Reading substitutions in a nanobody against a bacterial thioesterase

The surface covered by this nanobody lay across several strands of a bacterial thioesterase, together with neighbouring loops and parts of helices. Every structure and outcome described here was computed, and no affinity was measured.

The target sequence was: MFNEIKNFQRTDFLTSIPFRITDHNYGDHVANNVFVEYLHEGRVQFLSSLGYTEQDVEGVSLILSELWVKYANQAFYPDTLKLEMSATNFRGTRFDLIYRGFDQAGDLLVLARTEMAAINGETGKPIRMPEAFAGRFKR

The starting nanobody was: QLQLVESGGGLVQAGGSMRLSCAASGTIPYFLVGWHRQAPGKQRELVAKIKDDWIFYDDSVKGRFTISRDNTKNTVYLQMNSLKVEDTAVYYCAAQDLNAAGDIYWGQGTQVTVSS

Structure prediction before any mutation:
Amino acid sequence: MFNEIKNFQRTDFLTSIPFRITDHNYGDHVANNVFVEYLHEGRVQFLSSLGYTEQDVEGVSLILSELWVKYANQAFYPDTLKLEMSATNFRGTRFDLIYRGFDQAGDLLVLARTEMAAINGETGKPIRMPEAFAGRFKR
Amino acid sequence: QLQLVESGGGLVQAGGSMRLSCAASGTIPYFLVGWHRQAPGKQRELVAKIKDDWIFYDDSVKGRFTISRDNTKNTVYLQMNSLKVEDTAVYYCAAQDLNAAGDIYWGQGTQVTVSS
Repeated sequence: MFNEIKNFQRTDFLTSIPFRITDHNYGDHVANNVFVEYLHEGRVQFLSSLGYTEQDVEGVSLILSELWVKYANQAFYPDTLKLEMSATNFRGTRFDLIYRGFDQAGDLLVLARTEMAAINGETGKPIRMPEAFAGRFKR
Repeated sequence: QLQLVESGGGLVQAGGSMRLSCAASGTIPYFLVGWHRQAPGKQRELVAKIKDDWIFYDDSVKGRFTISRDNTKNTVYLQMNSLKVEDTAVYYCAAQDLNAAGDIYWGQGTQVTVSS
């Protein structure tokens, strides 16, 4: 998992998200749960860049079914999360988003994978991932 | 189709310096451009990449290598200082259009050999 994500050769989306002072835990650094919130922000931005929302990707909704995260280094306000994302491993009703997060100096902060599942947004039942979406990410 | 041509490789003594160039046949300011290397018997690995003010270095080269670009010449450079024998590899330039379903374009590679 770690090396597969770190060494993935394709980048599908890049964004920069500044940390906020309120992201610090009671101690003195950005809390681990804040990274997960910023992964969600990045995912929304990625879909938006393609004209989609999480509720409507070529007629289906996407939900998160699995999260894997590795915290590599601490972050501090006013650092910036430089986040790169890729969509891969399309399989029936599911695919993976991979995330590589760095600080402004290029040091690794976080690696992550979310398993995303396609559902009918009205019924909540599983549905096939649309080919018009999946086909965007060949190899 | 975008074409990439690497140049500047060769033989250098350990501790020496070398600059690689990657000339593109078209406009690359909006591309993610990077240098990769492949040593004998190893997998190709990312060395450095650049897009706008976003720059990444692999830990093995951080502080020794500098990636830069000249958009007026559609050229990306890799300045390699304090070279070590383990830097010996074929160095490839890669450019990726980050539009949806963007292709990755590769150069043919340039050999860098660092002798002790």

Residues are numbered sequentially along each chain, not by an antibody scheme. Each variant was made from, and compared with, the best design so far, called the template.

The first variant was Q96N+I104E, in the binder's CDR3 loop. The starting design could not be placed reliably on the target, so the old residues' contacts were unknown. The pair raised predicted affinity and became the template. N96 hydrogen-bonded to the backbone of target T11, while E104 grazed target Q9 and R10. The shorter amide may have fitted better, but neither substitution could be credited alone.

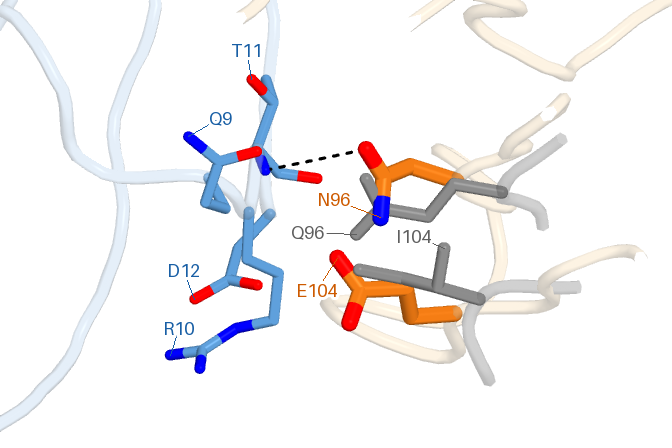
Q96N+I104E near target Q9, R10, T11 and D12, with old side chains gray, new ones orange and target residues blue. Each close-up shows one of several predicted models, with close polar atoms joined by dashes; the text follows the consensus of the predictions, so the two can differ.

L98H+G102I changed a CDR3 leucine that rested on target T11, F13 and L14, and a glycine that brushed target R10 and D12. Binding was expected to decrease sharply relative to the template. No dependable pose emerged. A more polar residue at 98, added bulk at 102, or both could have been responsible.

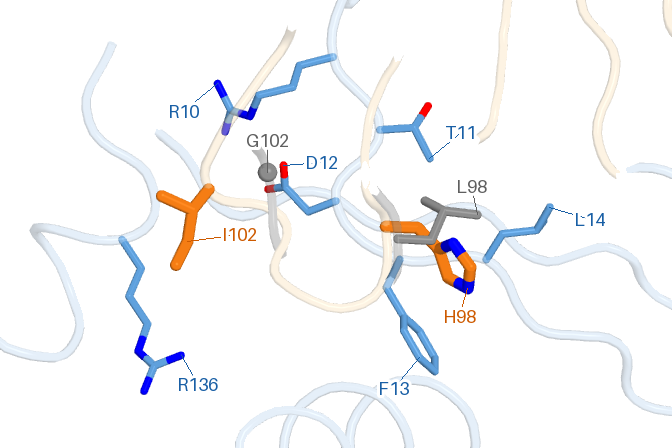
L98H+G102I laid onto the template's pose, near target R10, T11, D12, F13 and L14.

L32E+A101Y replaced a CDR1 leucine lying against target T11 and a CDR3 alanine in slight contact with target D12, L50, R136 and F137. This variant was modelled as a far weaker binder. Its placement was uncertain, perhaps because a charge had entered a packed site or tyrosine needed too much room.

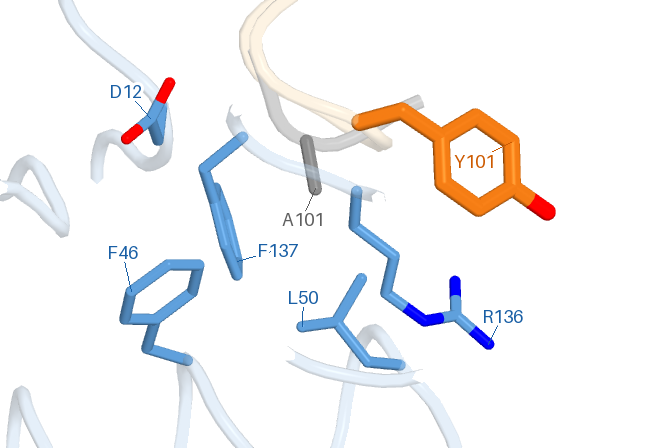
A101Y with target D12, F46, L50, R136 and F137.

L32T+F56W altered the same leucine beside target T11, along with a CDR2 ring that leaned on target F102. The variant probably bound much worse, according to the prediction. No contacts could be trusted. Threonine may have reached too little of the surface, or tryptophan may have been too large.

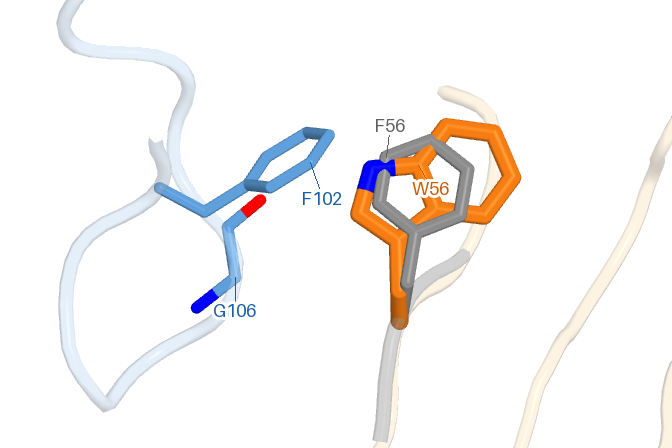
F56W laid onto the template's pose, near target F102 and G106.

L32F changed only the leucine against target T11. For this binder, it was predicted to hinder binding greatly, and the complex had no clear arrangement. Both residues are hydrophobic, so the size or shape of the rigid ring was the likelier problem.

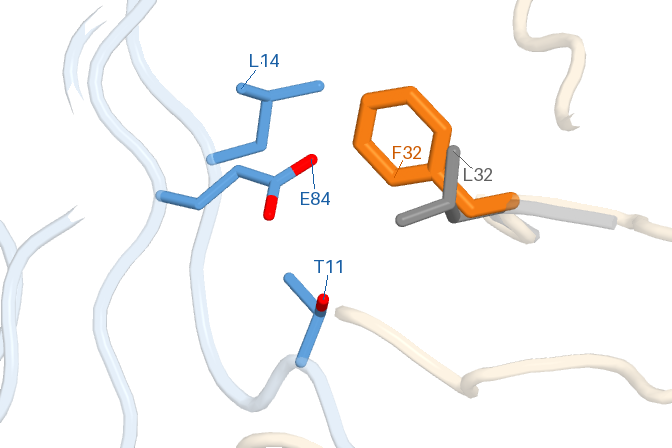
L32F laid onto the template's pose, near target T11, L14 and E84.

G102K put a long, positive side chain where glycine had skimmed target R10 and D12. It lowered predicted affinity and left the pose unresolved. Lysine might seem a natural partner for target D12, but any attraction was apparently outweighed by the cost of replacing glycine.

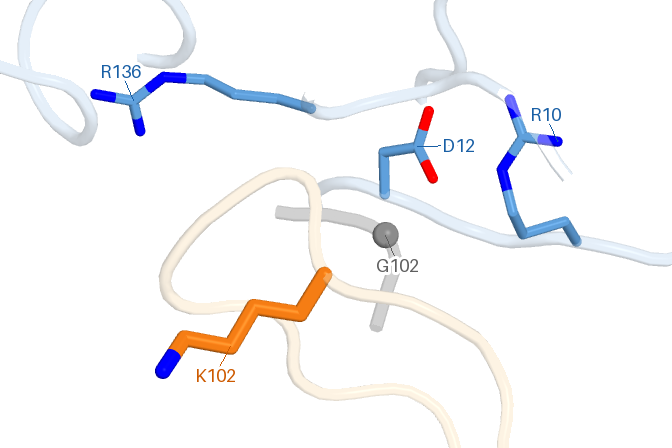
G102K laid onto the template's pose, near target R10, D12 and R136.

G102P placed proline at the same site beside target R10 and D12. Binding was expected to decrease, and again there was no reliable pose. Proline adds bulk, restricts the backbone and removes its amide hydrogen. Together with lysine, it suggested that this position needed glycine's small size or flexibility.

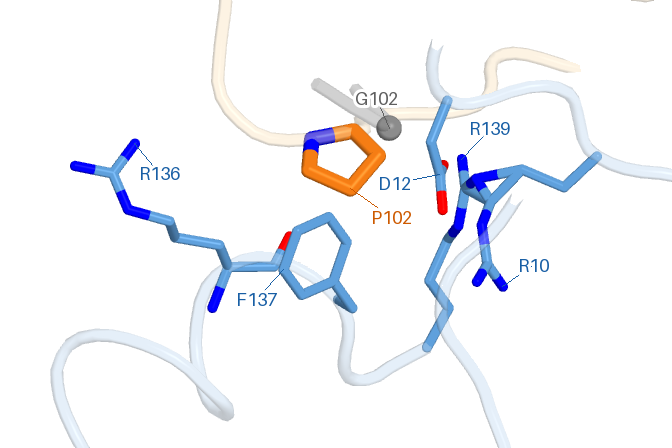
G102P with target R10, D12, R136, F137 and R139.

N96S shortened the residue that hydrogen-bonded to the backbone of target T11. The variant was a stronger predicted binder and became the template. S96 only grazed target T11, without that bond, while binder W54 gained packing against target L14. The local contacts did not explain the gain, though a smaller residue may have let the binder settle differently.

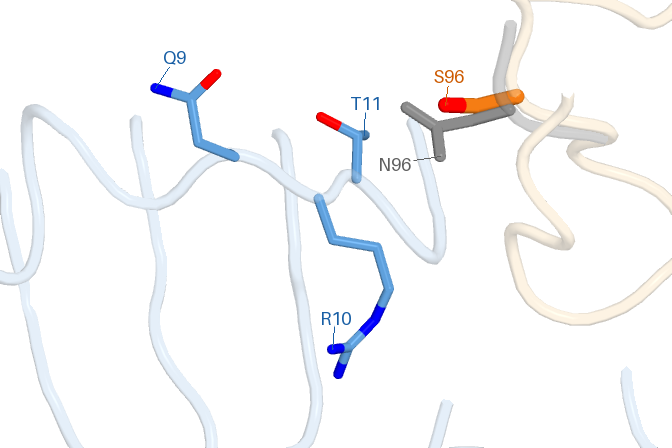
N96S with target Q9, R10 and T11.

W54L+G102Y changed both CDR2 and CDR3. W54 had lain against target L14, K82, F102, Q104 and G106 and hydrogen-bonded to the backbone of target D103, while G102 had lightly touched target R10, T11, D12 and R139. Much worse binding was predicted, with no convincing placement. Leucine lacks tryptophan's broad ring and side-chain hydrogen-bond donor, but the loss of glycine could also have accounted for the result.

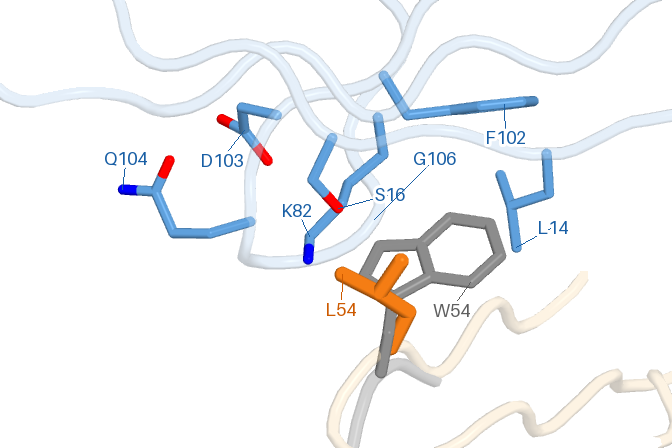
W54L laid onto the template's pose, near target L14, K82, F102, D103, Q104 and G106.

K51R+G102T replaced a CDR2 lysine resting on target L14 and the glycine near target R10, T11, D12 and R139. The pair severely hindered modelled binding, and no new contacts could be assigned. Arginine kept the charge, and branched threonine may have crowded the loop, but their effects were not separated.

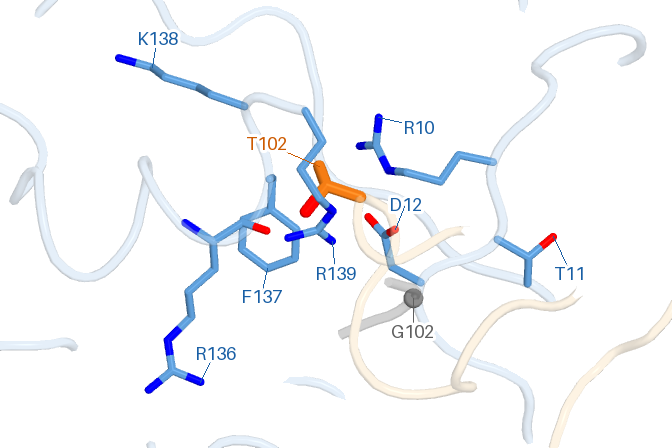
G102T laid onto the template's pose, near target R10, T11, D12 and R139.

F56H+G102Y exchanged the ring against target F102 and that same glycine beside target D12. It lowered computed affinity by a large margin, leaving the binder's position uncertain. Histidine may have packed less well than phenylalanine, although tyrosine at binder position 102 was also a plausible cause.

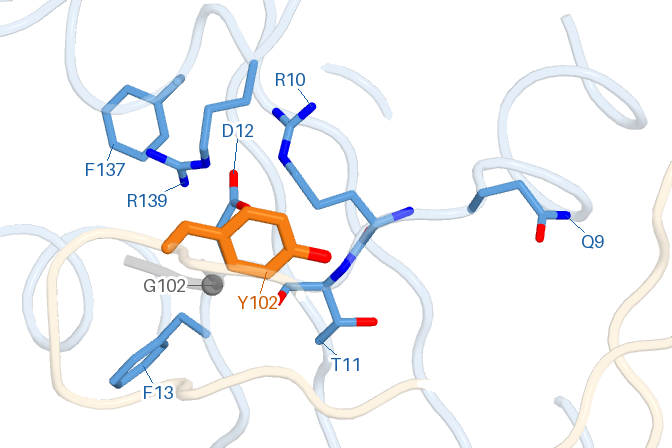
G102Y laid onto the template's pose, near target R10, T11, D12, F137 and R139.

L98V trimmed the leucine that now lay on target F13 and L14. Binding was expected to stay about level, and the template kept leucine. V98 packed against target T11, F13 and L14. Elsewhere, binder W54 lost its contact with target L14, and binder D103 lost a salt bridge to target R139. Valine seemingly preserved enough hydrophobic contact to be tolerated.

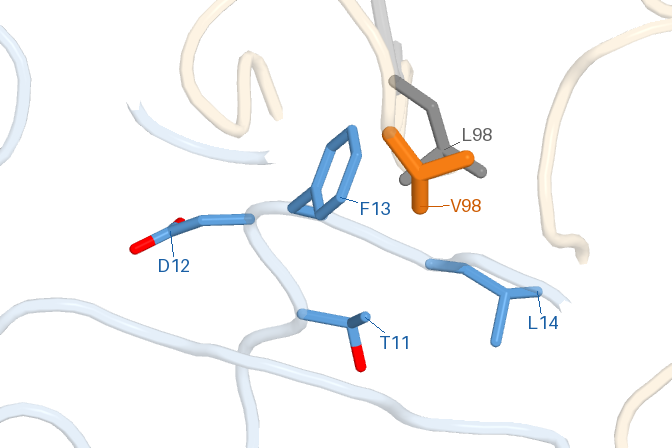
L98V with target T11, D12, F13 and L14.

W54E replaced only the tryptophan that spanned target L14, K82, F102, Q104 and G106 and bonded to the backbone of target D103. The variant was a far weaker binder in the model and had no trustworthy pose. Possible attraction to target K82 presumably could not make up for the ring's packing and hydrogen bond.

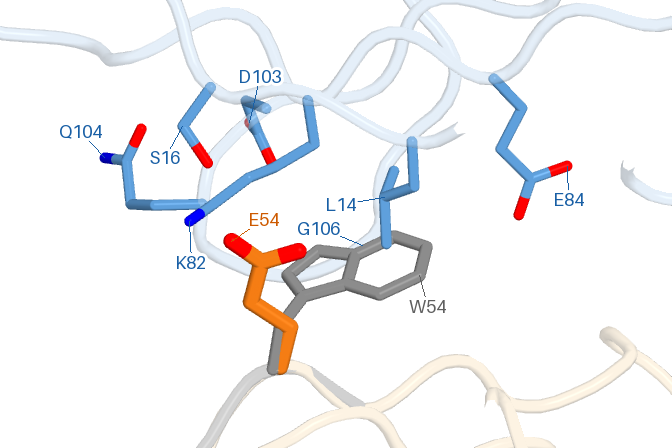
W54E laid onto the template's pose, near target L14, K82, E84, D103, Q104 and G106.

K51F+E104I changed the lysine on target L14 and returned the glutamate on target R10 to the starting isoleucine. This variant was predicted to bind far better and became the template. F51 lay against target L14, and I104 against target Q9 and R10. Binder D58 gained a salt bridge to target K6, and binder S96 now packed against target T11 and hydrogen-bonded to its backbone. Binder W54 lost contact with target L14, and the backbone of binder A101 lost a hydrogen bond to target R139. Phenylalanine plausibly suited a leucine neighbour, and isoleucine the carbon stems of glutamine and arginine, but neither was tested alone.

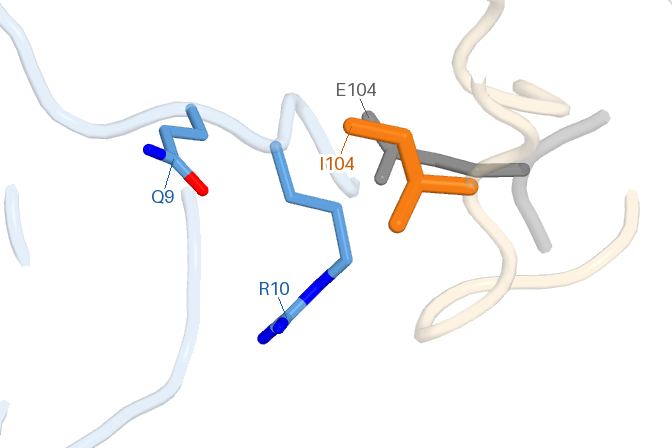
E104I with target Q9 and R10.

W54E was then made in this template, where the tryptophan covered target K82, F102, Q104 and G106 and still bonded to the backbone of target D103. It was computed to hinder binding greatly. E54 kept only the packing against target K82, the pose shifted, and binder L98 came away from target F13. The tryptophan therefore seemed to help position the whole binder.

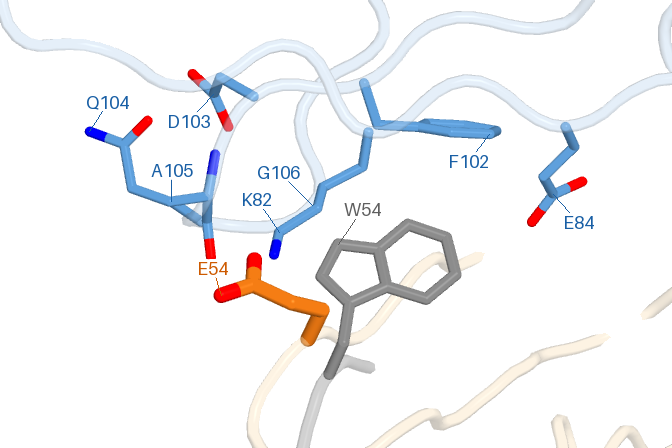
W54E with target K82, E84, F102, D103, Q104 and G106.

The best design overall came from the K51F+E104I variant and differed from the start by K51F+Q96S. Its interface was modelled with confidence, and its predicted binding was far better than that of the start.

Its sequence was: QLQLVESGGGLVQAGGSMRLSCAASGTIPYFLVGWHRQAPGKQRELVAKIFDDWIFYDDSVKGRFTISRDNTKNTVYLQMNSLKVEDTAVYYCAASDLNAAGDIYWGQGTQVTVSS

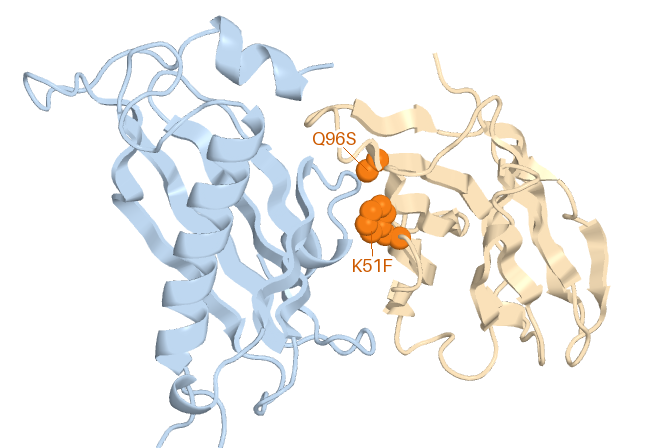
The whole final complex, with the target pale blue, the binder pale orange and the K51F+Q96S side chains as orange spheres.

For this target, the predictions favored an aromatic CDR2, with binder F51 on target L14 and binder W54 and F56 on target F102. The evidence was clearest for W54, which combined broad packing with a hydrogen bond. They also favored aliphatic binder residues along the target stretch from Q9 to L14: leucine at 32, leucine or valine at 98 and, less certainly, isoleucine at 104.

Small residues suited the other CDR3 sites tested: serine at 96 beside target T11, alanine at 101 against target D12, F46 and F137, and glycine at 102, whose backbone hydrogen-bonded to target D12. Salt bridges joined binder K49, D58, K62 and D103 to target E84, K6, D107 and R139, respectively, although none was tested by substitution.

The predictions argued directly against glutamate at binder position 54, phenylalanine at 32, and lysine or proline at 102, and every paired variant that replaced that glycine also fared poorly. Changes at 56 and 101 were disfavored only alongside other substitutions, so the case for keeping those residues was less firm.